The target was the endoribonuclease MazF: MVNQSYIPDRGHIVKLNFNPTQGHEQKGLRPAFVISPYEYNVKNSLALFMPITAQVKGYPFEVSLPSELTTYGVILVDHIKSLDYKVRLIQFIEIVPEDVIQEVQAKIEVLIF

The starting binder was a nanobody, numbered sequentially along its chain: EVQLVESGGGLVQPGGSLRLSCAASGFTFESSDMIHWVRRAPGKGEELVARIFLEDGKTYYADSVKGRFTISADISKNTAYLQMNSLRVEDTAVYYCARHAREDFGDDSWYYIDHWGQGTLVTVSS

A model of the two together, with the target as the first chain:
């Protein structure tokens, strides 16, 4: 599905190509959480993403996704990446509940401040 | 050809039961897979109904179906099932199964949907 006008927004789970050598197939697009706000993302080709991993290790900077979401795993809050989403085949998956956003932001505050 | 085929839908009265099947063709379920049943009611978005991890059989159910629906899978038959009991009018939807495969890369991993079925219609009507 081509969506040339999609702009990521805070709280979206998306899939996109994190590795330029990955192909265009679904398995090459890994899930990620969008932390940067629409206002930043719309002005640039860049947004800030946190990868979502199925490797649950219990580290302090993991945020678990609620079971009702179709995406499984944990958000790696300390693995923030600035990526050019317009060239990485970004696709929208779903929006997380507000309490997930709040938990991510709380962990960012502990990490940085 | 690689596909998932849902079957078992139909018209049923409230309180009735249906058993949906989701059979893989052209590929096999792996123990690392998750199978989802997702439904889309008229005019509504997608709702995750149930999920099963094939490795250990752990399940998840939406609150709206807990106690009434049971997801299961038989890897040897390459098939997943959704037993739907005590059906209600609000269970009317097209039901899709999806296979989520696990991709491993280095010491990281994630799930991705590599196959969806075409859906089977369940209509609950008095």
């Amino acid at each position: 599905m081509v969506n040339q006008s999609y702009i990521p927004d805070r709280g979206h789970i998306v899939k996109l190509n994190f590795n330029p050598t990955q192909g265009h197939e679904q398995k090459g697009l890994r899930p990620a959480f969008v932390i940067s706000p629409y206002e930043y993302n719309v002005k640039n080709s860049l947004a800030l993403f946190m990868p979502i991993t199925a490797q649950v290790k219990g580290y302090p900077f993991e945020v678990s996704l609620p079971s009702e979401l179709t995406t499984y795993g944990v958000i790696l809050v300390d693995h923030i990446k600035s990526l050019d989403y317009k060239v990485r085949l970004i696709q929208f998956i779903e929006i997380v509940p507000e309490d997930v956003i709040q938990e991510v932001q709380a962990k960012i505050e502990v990490l940085i401040f | 050809e690689v596909q998932l085929v849902e079957s078992g839908g139909g018209l049923v009265q409230p309180g009735g039961s249906l058993r949906l099947s989701c059979a893989a063709s052209g590929f096999t379920f792996e123990s690392s897979d998750m199978i989802h049943w997702v439904r889309r009611a008229p005019g509504k978005g997608e709702e995750l109904v149930a999920r099963i991890f094939l490795e250990d059989g752990k399940t998840y159910y939406a609150d709206s179906v807990k106690g009434r629906f049971t997801i299961s899978a038989d890897i040897s038959k390459n098939t997943a099932y959704l037993q739907m009991n005590s059906l209600r009018v609000e269970d009317t939807a097209v039901y899709y199964c999806a296979r989520h495969a696990r991709e491993d890369f280095g010491d990281d991993s994630w799930y991705y949907i590599d196959h969806w079925g075409q859906g089977t219609l369940v209509t609950v009507s008095s």

Every structure and outcome described here was predicted by computation, and none has been tested by experiment.

## Mutant 1: Met34→Val

With Met34→Val on the binder, predicted affinity fell below that of the starting design, which remained the incumbent, or best design so far. Met34, in the first binding loop (CDR1), had rested against the target's Tyr72. The mutant could not be placed reliably on MazF, perhaps because valine was too short to reach that ring.

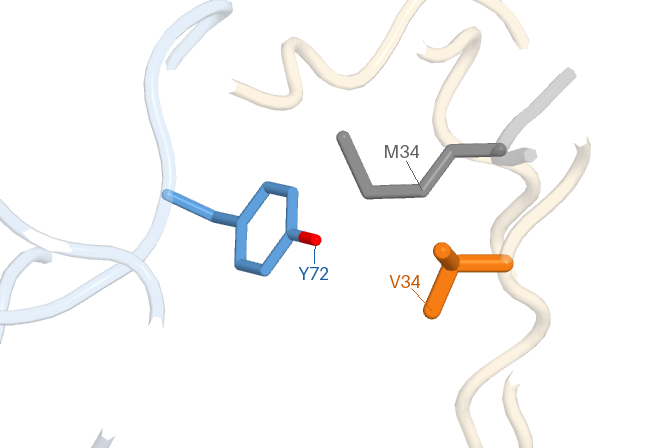
Met34→Val beside the target's Tyr72, with the old side chain in gray, the new one in orange and the target in blue. Each close-up shows one of several predicted models, with close polar atoms joined by dashes; the description keeps to bonds found in a majority of the models.

## Mutant 2: Arg102→His + Asp108→Gln

Set against the incumbent, Arg102→His + Asp108→Gln was predicted to be worse. In CDR3, Arg102 had only grazed the target's Gln55, whereas Asp108 had formed a salt bridge with its Arg30 and a hydrogen bond to its Thr53. No dependable binding mode emerged. Losing the charge pair was a plausible cause, but the two changes could not be separated here.

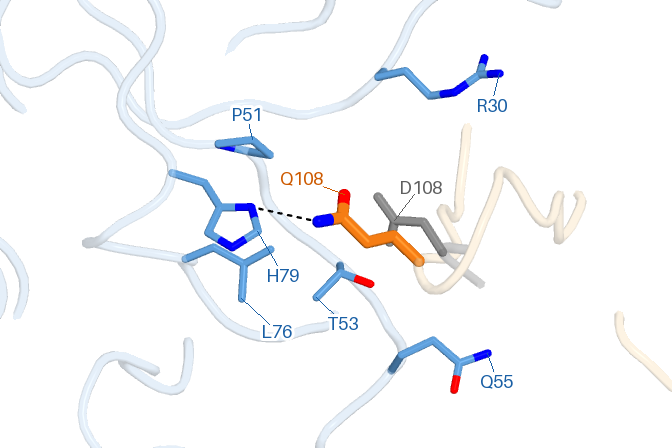
Asp108→Gln among target residues including Arg30, Thr53 and Gln55.

## Mutant 3: Trp110→Asp + Tyr111→Leu

Trp110→Asp + Tyr111→Leu amounted to a predicted setback. In CDR3, Trp110 had lain against the target's Arg30 and Pro31 and hydrogen-bonded to its Lys27 backbone, while Tyr111 had met its Ala54 and Tyr72. Removing both rings probably took away much of the loop's packing surface, and the mutant's position on the target was uncertain.

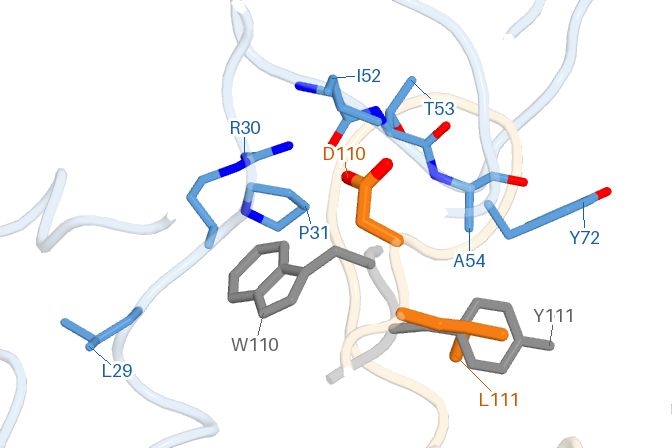
Trp110→Asp + Tyr111→Leu laid onto the incumbent's pose, near the target's Arg30, Pro31, Ala54 and Tyr72.

## Mutant 4: Asp104→Phe

The binder with Asp104→Phe was a far stronger predicted hit and became the incumbent. Neither side chain at this CDR3 position kept a steady contact with MazF, and the binder's Tyr112 even lost its contact with the target's Lys27. The contacts therefore did not explain the gain, although an effect on the loop's shape or charge was possible.

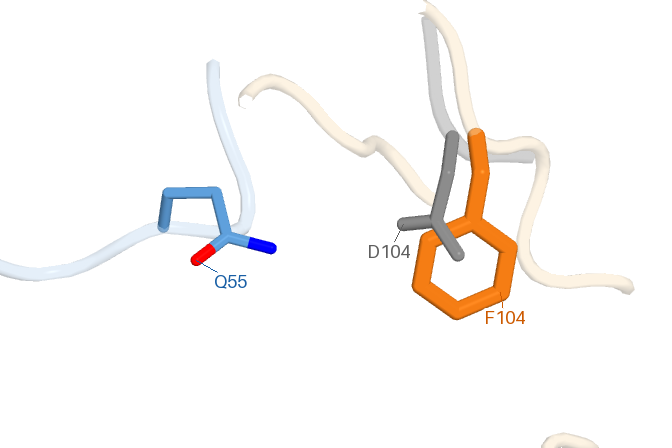
Asp104→Phe, shown with the target's Gln55.

## Mutant 5: Tyr111→Ile

The binder bearing Tyr111→Ile was predicted to engage MazF far less tightly than the incumbent. Tyrosine had fitted against the target's Ala54 and Tyr72, and with isoleucine no trustworthy complex emerged. Hydrophobicity alone was apparently no substitute for a broad, flat ring.

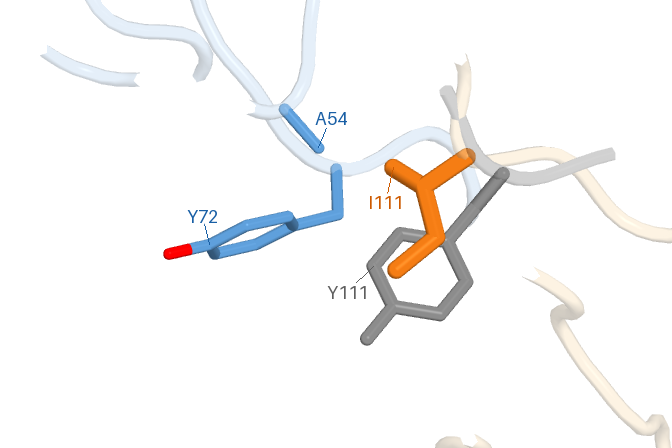
Tyr111→Ile beside the target's Ala54 and Tyr72.

## Mutant 6: Glu103→Trp

The computed outcome for Glu103→Trp, compared with the incumbent, was roughly a wash, and the change was not kept. Glu103 in CDR3 had just brushed the target's Lys27, and tryptophan found no lasting partner. Tolerance of so different a side chain suggested that this position contributed little.

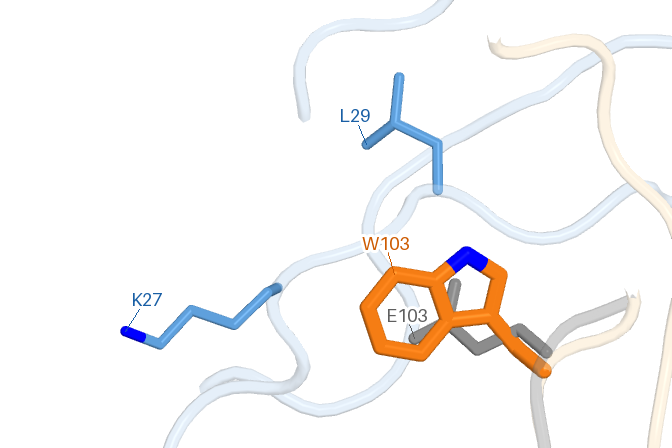
Glu103→Trp with the target's Lys27 and Leu29.

## Mutant 7: Asp108→Ala

Asp108→Ala sharply decreased predicted affinity relative to the incumbent. Alanine could supply neither the salt bridge to the target's Arg30 nor the hydrogen bond to its Thr53, and the binder had no clear placement. Because this change came alone, it pointed directly to the importance of the aspartate.

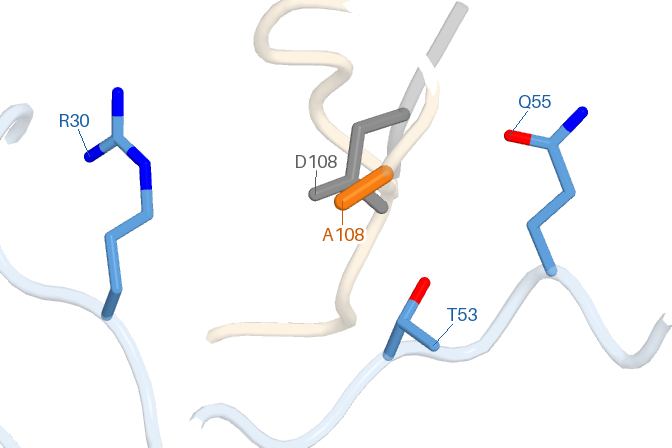
Asp108→Ala with the target's Arg30, Thr53 and Gln55.

## Mutant 8: Phe53→Arg + Trp110→Tyr

Against the incumbent, Phe53→Arg + Trp110→Tyr came out far worse in the predictions. Phe53 in CDR2 had leaned on the target's Tyr72, and Trp110 in CDR3 on its Arg30 and Pro31. The mutant's binding mode was unresolved, and with two aromatic contacts altered at once, the cost of the smaller ring at 110 remained unknown.

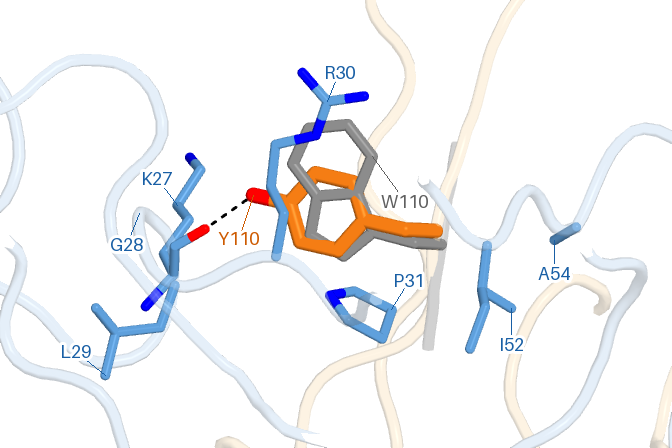
Trp110→Tyr among target residues including Lys27, Arg30 and Pro31.

## Mutant 9: Met34→Leu

Met34→Leu was a modelled step back from the incumbent. Where methionine had sat firmly against the target's Tyr72, leucine made only glancing contact. Together with the valine result, this suggested that methionine's long, flexible, unbranched chain reached the ring better than a branched one.

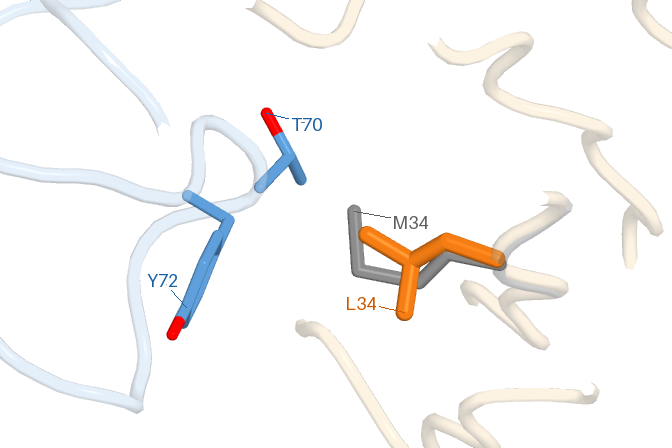
Met34→Leu beside the target's Thr70 and Tyr72.

## Mutant 10: His100→Phe + Phe105→Asp

With His100→Phe + Phe105→Asp, the binder was a much stronger predicted hit than the incumbent, and both CDR3 changes were carried forward alongside Phe104. His100 had scarcely reached the target's Thr70, whereas Phe100 settled against it, plausibly suiting threonine's methyl group. Position 105 had no steady target contact before or after.

Elsewhere, the binder's Trp110 regained its hydrogen bond to the target's Lys27 backbone, and the binder's Tyr112 again met the target's Gln26 and Lys27. The whole loop may have been better seated, but neither change could be credited alone.

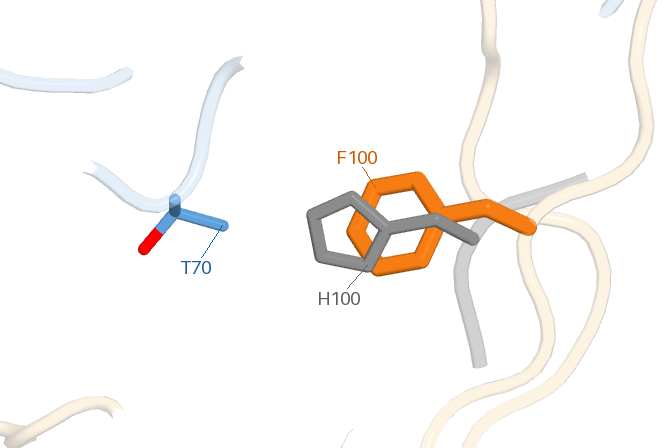
His100→Phe beside the target's Thr70.

## Mutant 11: Phe100→Leu

The binder bearing Phe100→Leu was expected to hold MazF about as tightly as the incumbent, which kept its place. Leucine only skimmed the target's Thr70, and the hydrogen bond from the binder's Trp110 to the target's Lys27 disappeared. Neither that bond nor close packing at 100 therefore seemed essential, a reminder that a contact can accompany a gain without causing it.

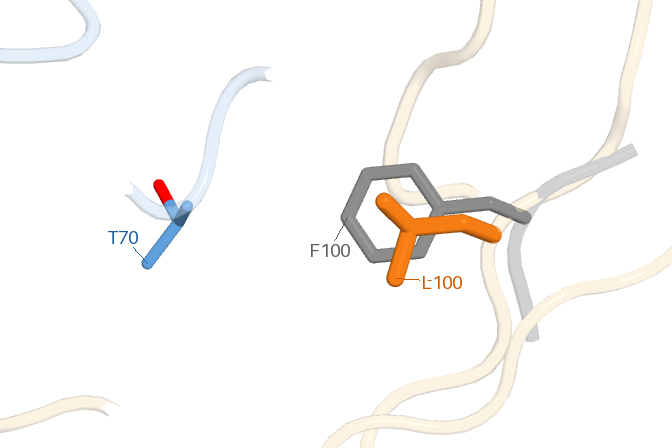
Phe100→Leu beside the target's Thr70.

## Mutant 12: Phe104→His

For Phe104→His, the predicted binding outcome was a loss against the incumbent. Phe104 by now lightly touched the target's Gln55, while histidine held no stable contact. The binder's Trp110 again lost its backbone hydrogen bond, but that had cost little in the previous mutant. The contacts thus left the preference for phenylalanine over a more polar ring largely unexplained.

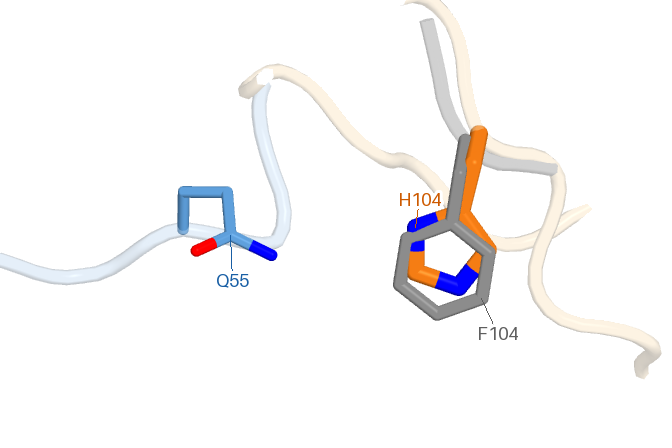
Phe104→His, shown with the target's Gln55.

## Mutant 13: Arg51→Ile

With Arg51→Ile, computed affinity dropped far below the incumbent's. Arg51 in CDR2 had hydrogen-bonded to the backbone of the target's Ser67 and Leu69. Loops often expose carbonyl oxygens that suit arginine's long reach and several donors. Isoleucine's side chain offered no donor, which probably explained why no convincing complex was found.

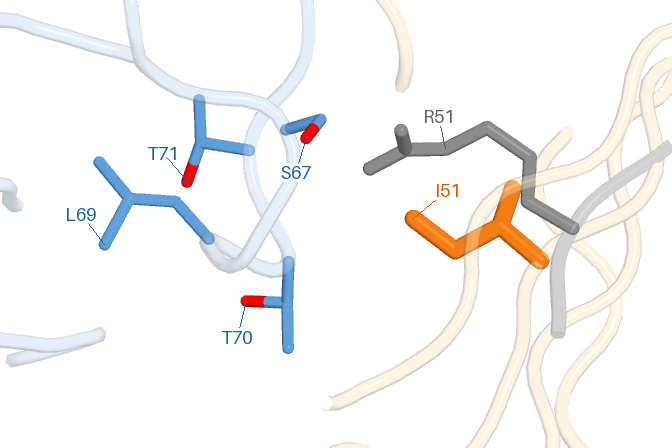
Arg51→Ile with the target's Ser67, Leu69, Thr70 and Thr71.

## Mutant 14: Arg102→Tyr + Phe104→Arg

Compared with the incumbent, Arg102→Tyr + Phe104→Arg was predicted to be far worse. The binder's Arg102 had by now hydrogen-bonded to the target's Ala54 backbone, and tyrosine bonded to neighbouring Gln55 instead. Arg104, like Phe104, only brushed that glutamine. Further along CDR3, Trp110 lost its bond to the target's Lys27, and Tyr112 lost contact with the target's Gln26 and Lys27. This hinted at a wider disturbance of the loop, which either change could have caused.

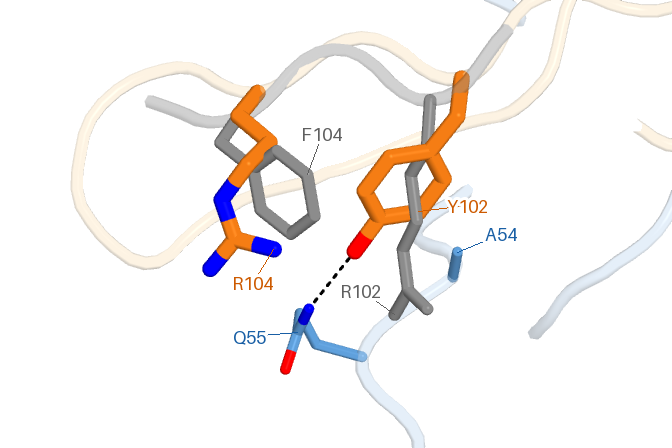
Arg102→Tyr + Phe104→Arg with the target's Ala54 and Gln55.

## Mutant 15: Phe53→Arg

On its own, Phe53→Arg was a large predicted setback from the incumbent. Arginine still lay against the target's Tyr72 and added a hydrogen bond to it, while the binder's Arg102 gained packing against the target's Ala54. These contacts did not account for the loss. One possibility was that stripping water from a charged group cost more than the new bond repaid.

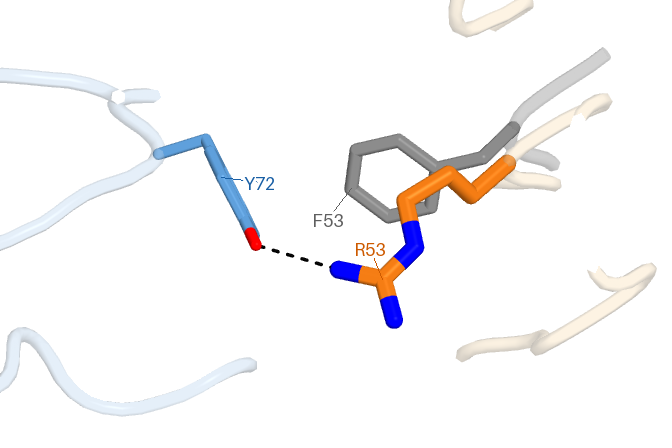
Phe53→Arg beside the target's Tyr72.

## Mutant 16: Glu103→Thr + Tyr111→Val

The binder with Glu103→Thr + Tyr111→Val was a far weaker predicted hit than the incumbent. Thr103 lacked glutamate's contact with the target's Lys27, and the pose shifted, leaving Val111 against the target's Arg30 and Pro31 instead of its Ala54 and Tyr72.

The binder's Asp108 lost its bonds to the target's Arg30 and Thr53, as did the binder's Arg102 to the target's Ala54. New contacts formed, from the binder's Asp105 to that arginine and from its Ser109 and Trp110 to that threonine, but apparently did not compensate. Earlier single changes made the missing tyrosine the likelier cause, though this pair could not prove it.

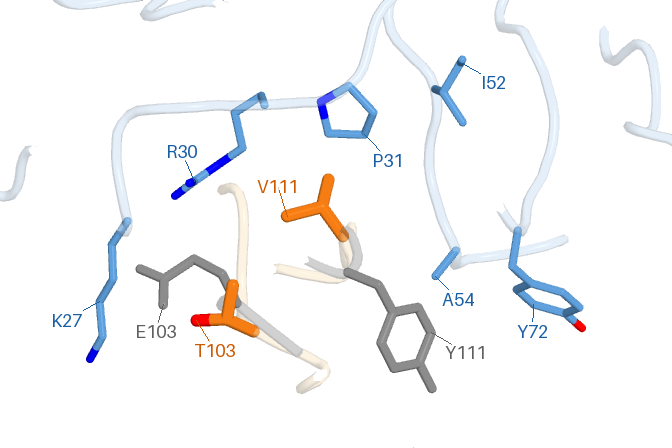
Glu103→Thr + Tyr111→Val among target residues including Lys27, Arg30, Pro31, Ala54 and Tyr72.

## Mutant 17: Asp108→Gln

Bearing Asp108→Gln alone, the binder was modelled as engaging MazF less tightly than the incumbent. Glutamine replaced the salt bridge to the target's Arg30 with a hydrogen bond, and rested against its Thr53 and Leu76. The binder's Asp105 took up a salt bridge with that arginine, while its Glu103 lost contact with the target's Lys27 and its Ser109 lost a hydrogen bond to the target's Gln55. A charge supplied from elsewhere in the loop seemed an incomplete replacement.

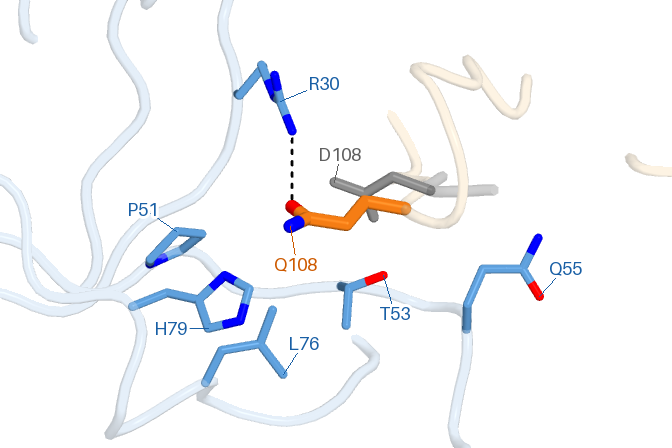
Asp108→Gln among target residues including Arg30, Thr53, Gln55 and Leu76.

## Mutant 18: Tyr111→Thr

The predicted outcome for Tyr111→Thr was a heavy loss relative to the incumbent. Without the ring that had spanned the target's Ala54 and Tyr72, the binder could not be positioned with confidence. Threonine retained a hydroxyl but presumably lacked the necessary reach and flat surface, as had leucine, isoleucine and valine.

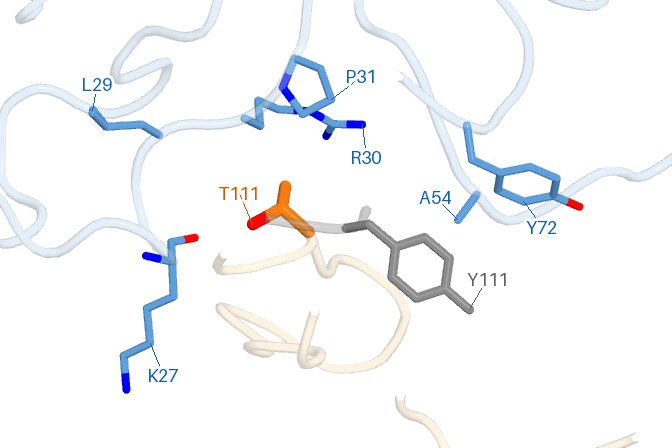
Tyr111→Thr laid onto the incumbent's pose, with target residues including Ala54 and Tyr72.

## Mutant 19: Asp108→Ser + Ser109→Gly

Asp108→Ser + Ser109→Gly left predicted affinity far below the incumbent's. Serine at 108 removed the charge facing the target's Arg30. The binder's Ser109 had hydrogen-bonded through its backbone to the target's Thr53 and Ala54, and had both touched and bonded to the target's Gln55. Glycine could in principle keep the backbone bonds but may have loosened the loop. No reliable pose emerged, and the loss could not be divided between the changes.

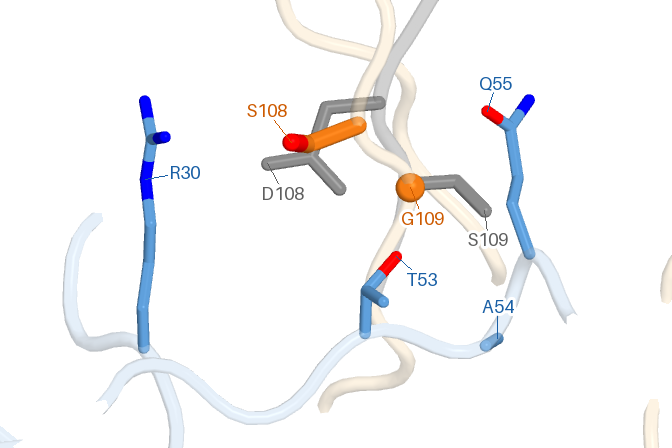
Asp108→Ser + Ser109→Gly with the target's Arg30, Thr53, Ala54 and Gln55.

## What the predictions favored

The best design was mutant 10, which carried His100→Phe + Asp104→Phe + Phe105→Asp relative to the start. It was predicted to bind far better than the starting nanobody, with a confidently modelled interface.

Its sequence was: EVQLVESGGGLVQPGGSLRLSCAASGFTFESSDMIHWVRRAPGKGEELVARIFLEDGKTYYADSVKGRFTISADISKNTAYLQMNSLRVEDTAVYYCARFAREFDGDDSWYYIDHWGQGTLVTVSS

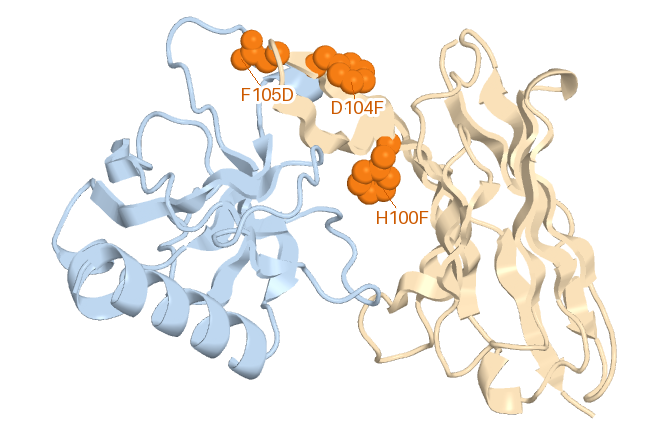
The final complex, with MazF in pale blue, the binder in pale orange and the side chains that differ from the start as orange spheres.

The predictions favored a binder anchored through CDR3, with aspartate at 108 facing the target's Arg30 and Thr53, and tyrosine at 111 against its Ala54 and Tyr72. That target tyrosine was also best served by methionine at binder position 34 and phenylalanine at 53, while arginine at 51 supplied hydrogen bonds to the target's backbone at Ser67 and Leu69. The binder's Arg102, Ser109 and Trp110 looked worth keeping, although each was changed only in combination.

Among the other binder positions, 104 favored phenylalanine over the polar or charged residues tried, for reasons the contacts did not reveal. Position 100 accepted phenylalanine or leucine alongside Asp105, and 103 tolerated tryptophan. The changes to avoid were neutralizing 108, replacing the ring at 111 with a smaller non-aromatic side chain, branching at 34, removing the donors at 51 and putting arginine at 53, even where it offered an extra hydrogen bond.